Reading a Helical Binder Against YajD, One Replacement at a Time

The target is the putative HNH nuclease YajD from Bacillota, and the sequence used here may be only one domain of it. HNH nucleases are a widespread family of enzymes that cut nucleic acids. All the structures and rankings below are computed, and none has been measured in a laboratory.

The target chain reads: MAVKKQCNHAGCKTLIDYRQKYCGKHKAEQTTVKREERKQSEGKYFQFYQSRTWRKASYLYRLNHPVCEDCLEEGLIRKADVVDHEIEIKDDWTKRLDESNFRSLCHAHHNSKTANERQRRKKSTPLS

The site combines a helical stretch with a nearby loop region. The helices offer positive charge from Arg52, Arg55, Lys56 and Arg62, along with Tyr59, Leu60, Leu63, Asn64 and Leu72. The loops add Pro66, Val67, Ile77, Arg78, Lys79 and Ala80. A binder therefore meets greasy patches ringed by basic side chains.

The binder is a 70-residue miniprotein, and it starts as: QLTEEQMERVMEFRVESFEEFAEEFGPDEAEEALEEFEEEMEEHEQYEVFSRAYRKERRYMREFLRRMRQ

Predicted complex (target, then binder):
Amino acid sequence: MAVKKQCNHAGCKTLIDYRQKYCGKHKAEQTTVKREERKQSEGKYFQFYQSRTWRKASYLYRLNHPVCEDCLEEGLIRKADVVDHEIEIKDDWTKRLDESNFRSLCHAHHNSKTANERQRRKKSTPLS
Amino acid sequence: QLTEEQMERVMEFRVESFEEFAEEFGPDEAEEALEEFEEEMEEHEQYEVFSRAYRKERRYMREFLRRMRQ
């Protein structure tokens, strides 16, 4: 007594188990499409962070902001190890080289910010 | 308000960051970055207040580049 539904692919009439999202054909296609889309998006951002343009911009920013800005707000003087974007470049690509969108951080504060952003995104993601 | 000791630590961090850049990109590109940094510092509102410290930093950075080129 298996409950059936239509495959979620637009125009597909194949009946599948209600717990599945796609039929076998479209499941394979969706896996391939999602893998390719992720590779392209991640490749663009990964390549940007490896680019000479970014590395020069971030080092120049750190010459002007050599102290972790979060530590400085806490009254501490610790070396900045990385330059981070206030607005993620995946959320606004046009601000990737805008110095107003930069913040110099030590590894500890950078790691804490990354962990907090993952938590915040889980809470703010619609589930319906 | 930075103390003199804190200012020296900030200077050390800046020089370390510059040395890392020079080792990664070479002395010629590092010299170009130093020139860009000097131009940005001259436009900074606090340049006149910290100009002596900035000249000391530049001297250390230039010495580092000279050693790399030997």

In the starting model, helix 1 of the binder does most of the work. Its Gln6, Arg9, Val10 and Phe13 lie along the target's loops, Arg14 reaches Leu63 and Pro66, and Phe21 and Phe25 cover the target's helix around Arg52 to Tyr59. Binder Glu16 touches Lys79, while Glu20, Glu24 and Glu29 pair with basic target residues. From helix 2, Phe37 and Glu40 reach Leu60, Leu63 and Asn64. This design is the first reference. Each trial alters the current reference, and a version that ranks better becomes the next one.

Trial 1 combines p.Arg9Leu and p.Phe25Trp, both on helix 1 of the binder. The pair ranks about the same as the reference, which stays. Arg9 hydrogen-bonds through its side chain to the backbone of target Ile77 and also packs against that residue; Leu9 keeps only the packing. Trp25 rests on Arg52 and Arg55 just as Phe25 does. One aromatic ring standing in for another probably preserves that contact, though the two replacements are not separated.

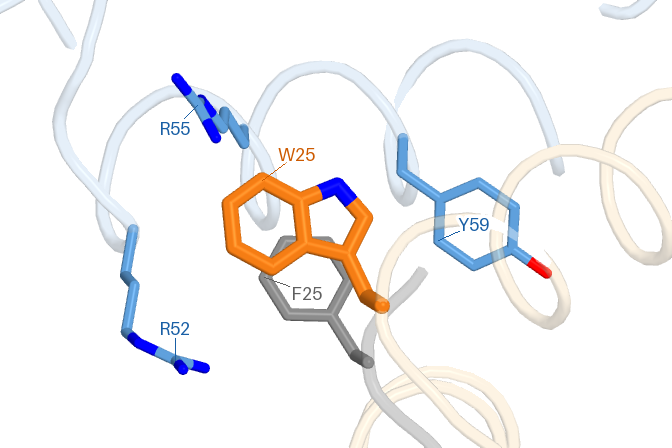
p.Phe25Trp beside target Arg52, Arg55 and Tyr59, with the old side chain in gray, the new one in orange and the target's residues in blue. The close-ups each come from a single predicted structure, whose polar contacts are dashed; the text counts only contacts that most of the models share.

Trial 2 makes p.Val10Leu, near the start of helix 1. It too is level with the reference, so Val10 remains. Both side chains pack against target Pro66 and Val67. Valine and leucine are both nonpolar and close in size, which likely explains why the exchange matters so little.

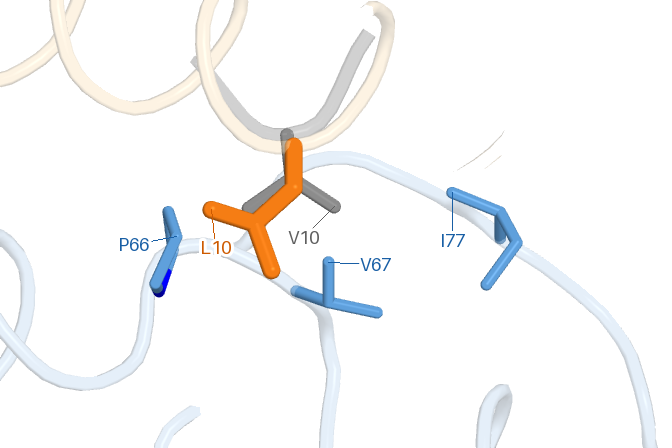
p.Val10Leu near target Pro66, Val67 and Ile77.

Trial 3 turns to helix 2 with p.Glu40Ser. This version ranks better and becomes the reference. Glu40 packs on target Leu60 and hydrogen-bonds to Asn64; Ser40 gives up the packing but keeps the hydrogen bond. Elsewhere, binder Phe18 now packs on Leu63 and Glu20 on Tyr59. A plausible reason is that a small, uncharged side chain sits more easily beside greasy Leu60 than a charged one.

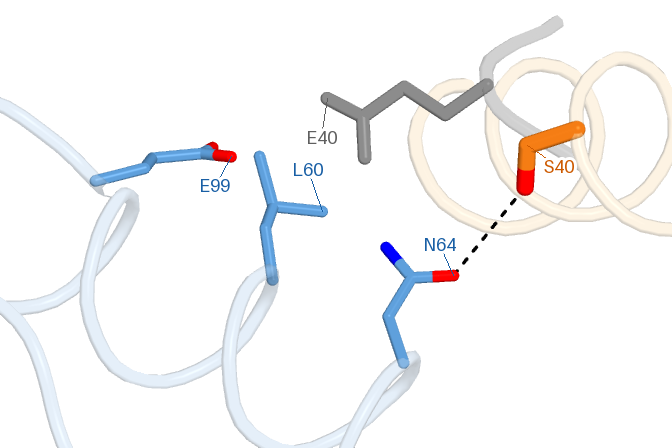
p.Glu40Ser with target Leu60, Asn64 and Glu99.

Trial 4 pairs p.Phe13Gln with p.Phe25Ile, and the result ranks far worse. The reference, with Ser40, is kept. Phe13 packs on target Ile77, Arg78 and Lys79, whereas Gln13 holds only Lys79. Phe25 covers Arg52, Arg55, Lys56 and Tyr59; Ile25 touches just Arg52 and Lys56, with a hydrogen bond from its own backbone to Arg52. The whole binder also shifts, and Glu16 loses its salt bridge with Lys79. Losing two aromatic rings at once probably weakens the predicted hold, but the trial cannot say which loss costs more.

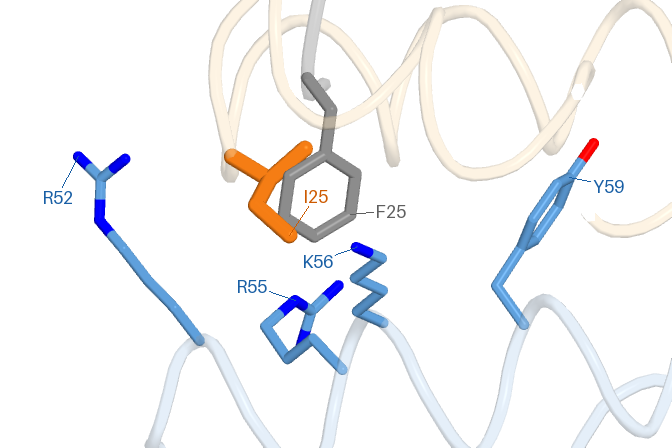
p.Phe25Ile against target Arg52, Arg55, Lys56 and Tyr59.

Trial 5 joins p.Arg14Leu on helix 1 to p.Glu29Trp on helix 2. Together they rank worse, and the reference stands. Arg14 hydrogen-bonds to the backbone of target Leu63 and packs on Leu63 and Pro66, while Leu14 packs on Leu63 alone. Glu29 forms a salt bridge with Arg52; Trp29 can only pack there. The missing negative charge opposite Arg52 may contribute, although the pair leaves the cause open.

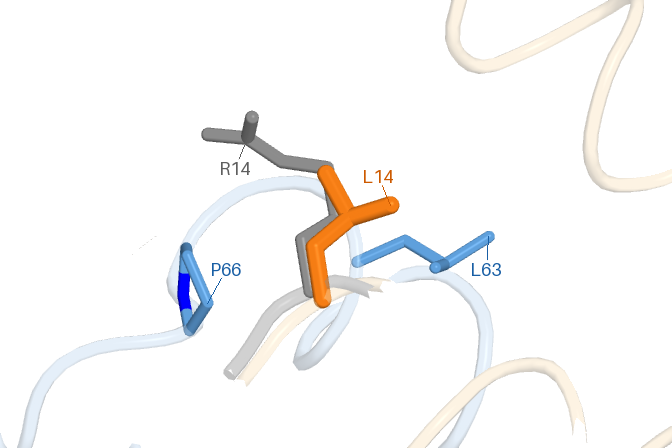
p.Arg14Leu next to target Leu63 and Pro66.

Trial 6 introduces p.Phe18Tyr and p.Phe21Arg on helix 1. The double replacement ranks worse than the reference, which is retained. Tyr18 still packs on target Leu63 and adds packing on Tyr59, with a hydrogen bond from its backbone to Tyr59. Phe21 packs on Lys56 and Tyr59, but Arg21 keeps only Tyr59 and lies close to Arg62. Two positive charges near each other repel, a likely though unisolated part of the result.

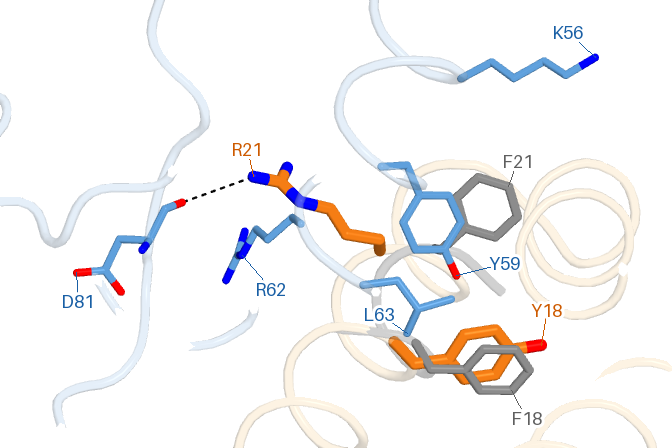
p.Phe21Arg and p.Phe18Tyr around target Lys56, Tyr59, Arg62, Leu63 and Asp81.

Trial 7 tests p.Glu16Gln, and the ranking is essentially unchanged. Glu16 stays in the reference. It makes a salt bridge with target Lys79, which Gln16 replaces with simple packing on the same residue. The neutral side chain is similar in size, so contact with Lys79 survives, and the charge itself seems to count for little here.

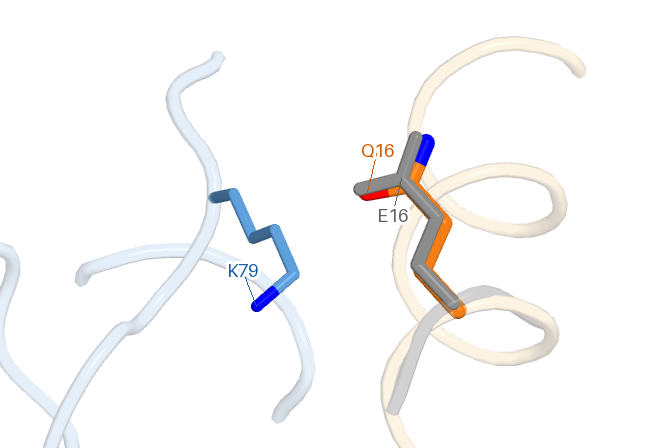
p.Glu16Gln facing target Lys79.

Trial 8 returns to position 13 with p.Phe13Asp, this time alone. It ranks worse, and Phe13 is kept. The aromatic ring packs on target Ile77, Arg78 and Lys79; Asp13 makes a salt bridge with Lys79 instead. The binder's placement shifts, and Glu16 loses its own salt bridge with Lys79. One new charge pair apparently does not repay the loss of a large nonpolar surface.

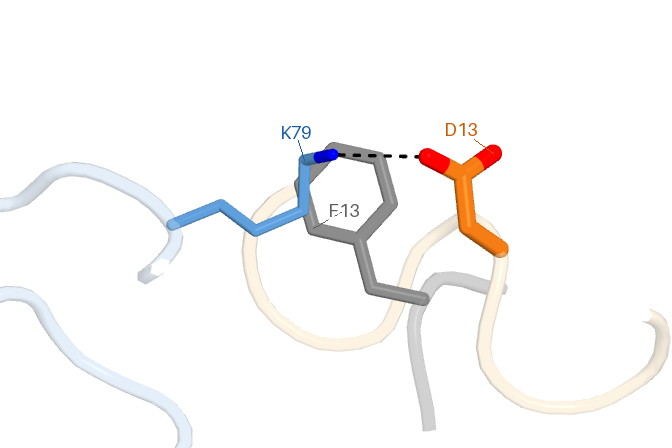
p.Phe13Asp near target Lys79, with the old binder laid onto the new pose.

Trial 9 puts p.Glu29His on helix 2. The change ranks worse, so Glu29 remains. Glu29 forms a salt bridge with target Arg52, while His29 hydrogen-bonds to and packs on the same arginine. Contact is not lost, then, but its character changes: histidine lacks glutamate's negative charge, which probably suits Arg52 better.

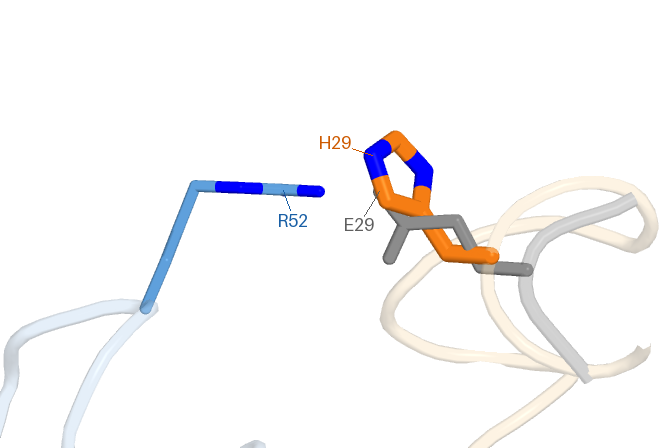
p.Glu29His beside target Arg52.

Trial 10 places a large aromatic at position 9 with p.Arg9Trp. It falls below the reference and is not carried forward. Arg9 hydrogen-bonds to the backbone of target Ile77, and Trp9 packs on Ile77 instead. The lost hydrogen bond is a weak explanation, since Leu9 also lacked it in a pair that held level. Tryptophan's bulk may be the difference, but the contacts do not settle it.

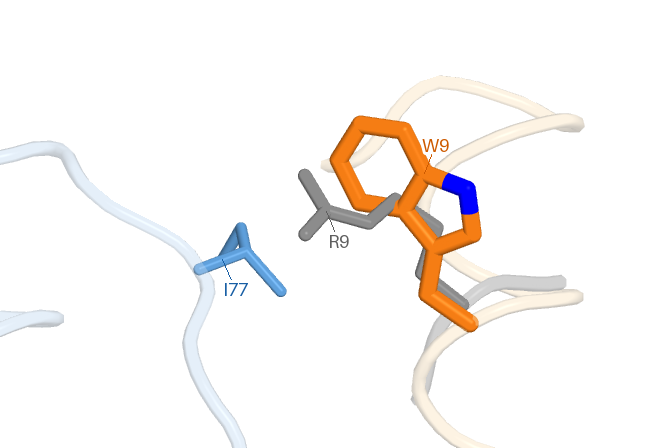
p.Arg9Trp next to target Ile77.

Trial 11 combines p.Gln6Leu on helix 1 with p.Glu32Gln on helix 2. The outcome is worse, and the reference is unchanged. Gln6 and Leu6 both pack on target Ile77, and position 32 makes only marginal contact with Lys56 either way. Farther off, Val10 loses Val67, Phe18 loses Leu63 and Glu16 loses its salt bridge with Lys79. The direct contacts do not explain the drop, and neither replacement can be blamed alone.

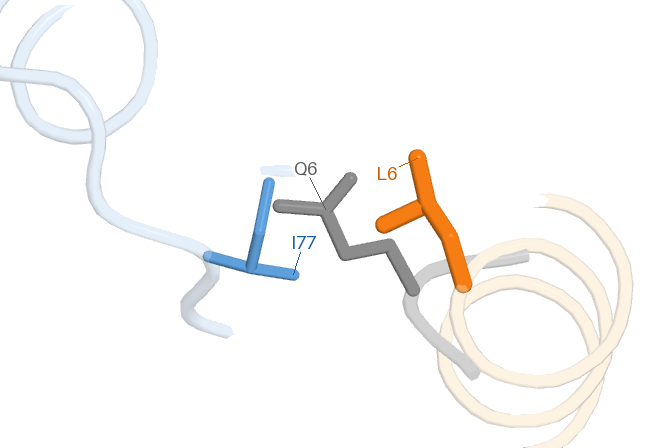
p.Gln6Leu against target Ile77.

Trial 12 asks what one added hydroxyl does, with p.Phe13Tyr. It ranks about the same, and Phe13 stays. Both rings pack on target Ile77, Arg78 and Lys79. Taken with Asp13, this suggests that the aromatic ring is what matters at this position.

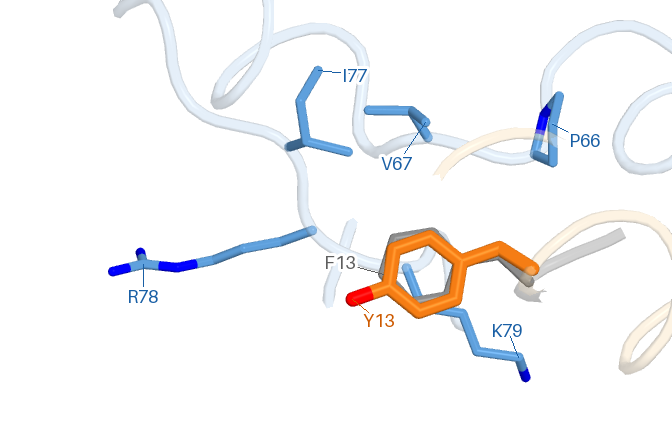
p.Phe13Tyr among target Pro66, Val67, Ile77, Arg78 and Lys79.

Trial 13 makes p.Arg14Pro in the middle of helix 1. It ranks far worse, leaving the reference in place. Arg14's hydrogen bond to the backbone of target Leu63 and its packing on Pro66 disappear. Pro14 still packs on Leu63, and its backbone hydrogen-bonds to Tyr59. The binder shifts, and neighboring Phe13 loses Ile77, Arg78 and Lys79. Proline fits poorly inside a helix, so a disturbed helix 1 is the likely cause.

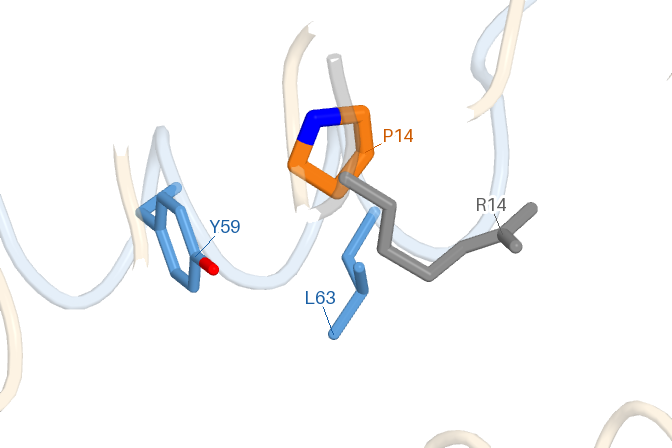
p.Arg14Pro near target Tyr59 and Leu63, with the old binder laid onto the new pose.

Trial 14 brings in p.Ser17Ile on helix 1. It ranks better and becomes the reference, now carrying Ser40 and Ile17. Ser17 has only slight contact with target Tyr59, Arg62 and Lys79. Ile17 packs on Arg62, Leu63 and Pro66. A larger nonpolar side chain probably makes fuller use of this partly greasy surface.

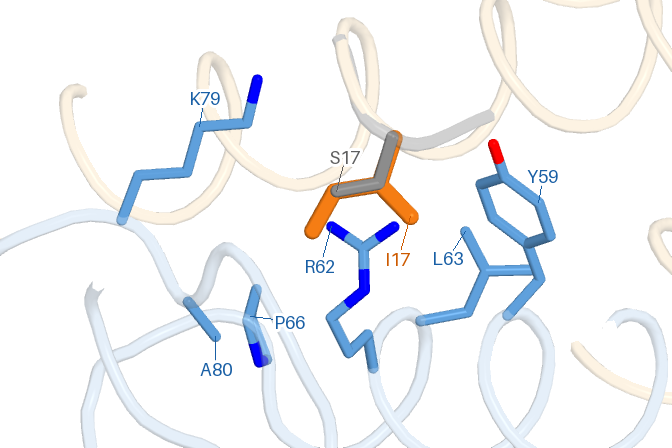
p.Ser17Ile surrounded by target Tyr59, Arg62, Leu63, Pro66, Lys79 and Ala80.

Trial 15 shortens an acidic side chain with p.Glu16Asp. No real difference in rank follows, and Glu16 is retained. Its salt bridge with target Lys79 fades to slight contact, as the shorter aspartate reaches less far. As with Gln16, a weaker link to Lys79 seems tolerable.

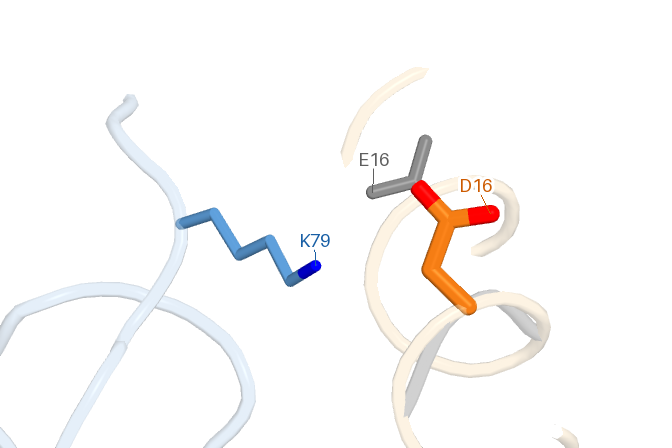
p.Glu16Asp opposite target Lys79.

Trial 16 exchanges two charged residues on helix 1, through p.Arg14Leu and p.Glu24Leu. The pair ranks better and becomes the reference. Leu14 keeps packing on target Leu63 but loses Arg14's hydrogen bond to that residue's backbone and its contact with Pro66. Glu24 gives up a salt bridge with Arg55 and a hydrogen bond to Tyr59, and Leu24 packs on Tyr59. Phe13 gains Pro66, and Ile17 gains Tyr59. Added nonpolar surface may outweigh the lost polar contacts, but how the two replacements share the gain is unknown.

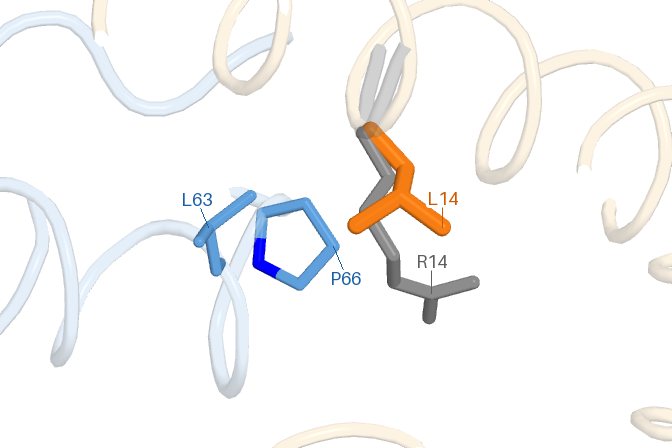
p.Arg14Leu beside target Leu63 and Pro66.

Trial 17 sets p.Gln6Phe and p.Glu16Trp together. They rank worse, so Gln6 and Glu16 remain. Phe6 packs on target Ile77, as Gln6 does. Trp16 still packs on Lys79 but has no salt bridge, and Glu20 loses its own salt bridge with Lys79. Since Gln16 and Asp16 held level, lost charge at position 16 is not a sufficient reason; the bulk of the new rings may matter.

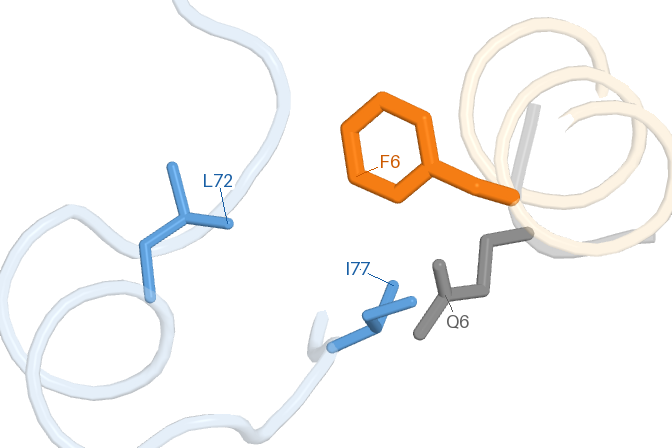
p.Gln6Phe near target Leu72 and Ile77.

Trial 18 pairs p.Leu2Val, in the loop before helix 1, with p.Ala33Thr on helix 2. This combination ranks worse, and the reference holds. Val2 loses Leu2's slight contact with target Leu72 and Ile77. Thr33 packs on Tyr59 and Leu60, where Ala33 only grazes Leu60 and Leu63. Glu32 and Glu36 gain salt bridges with Lys56, yet Glu20 loses its hydrogen bond and packing on Tyr59. With gains and losses mixed, the contacts give no clear reason.

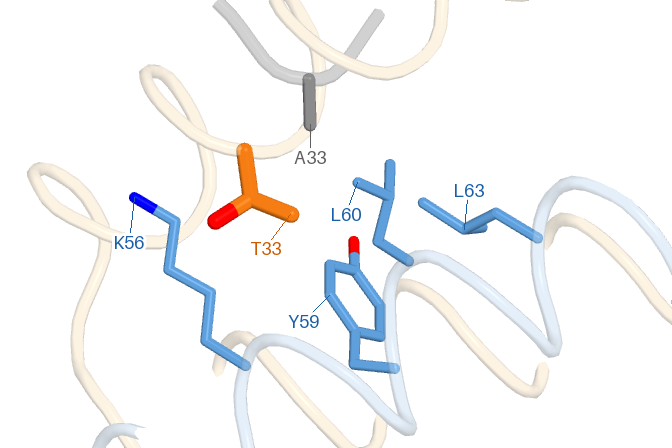
p.Ala33Thr with target Lys56, Tyr59, Leu60 and Leu63.

The best design overall is the version from trial 16, carrying Leu14, Ile17, Leu24 and Ser40: QLTEEQMERVMEFLVEIFEEFAELFGPDEAEEALEEFEESMEEHEQYEVFSRAYRKERRYMREFLRRMRQ

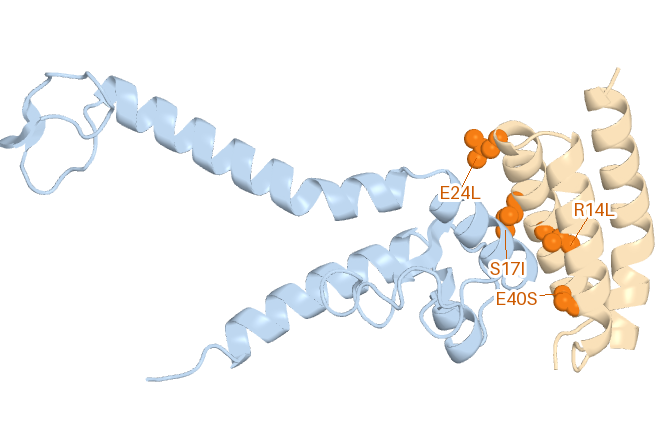
The whole final complex, with the target in pale blue, the binder in pale orange and the side chains that differ from the start as orange spheres.

This design ranks far better than the starting one, and its predicted interface is confident. Whether it binds in reality is unknown.

The predictions favor a binder whose first helix lays a nonpolar face across the target's Tyr59, Leu63, Pro66 and Ile77, with acidic residues placed to meet the basic ones. Position 13 calls for an aromatic: tyrosine serves as well as phenylalanine, and aspartate does worse. Position 25 probably wants one too, though it was only tested in pairs. Position 10 accepts valine or leucine, and position 17 gains from isoleucine. Leucines at 14 and 24 help as a pair, but Leu14 also appears in a pair that ranks worse, so its own value is unsettled.

Charge is worth keeping where it has a clear partner. Glu29, opposite Arg52, is the best supported case, while Glu16 can become glutamine or aspartate at little cost. At position 40, a small serine that still hydrogen-bonds to Asn64 is preferred over glutamate.

What the predictions disfavor is proline within helix 1, tryptophan at position 9 and a polar or charged residue in place of Phe13. Larger hydrophobic residues at position 6, and arginine at position 21 near Arg62, look doubtful as well, but each was tried only alongside another replacement.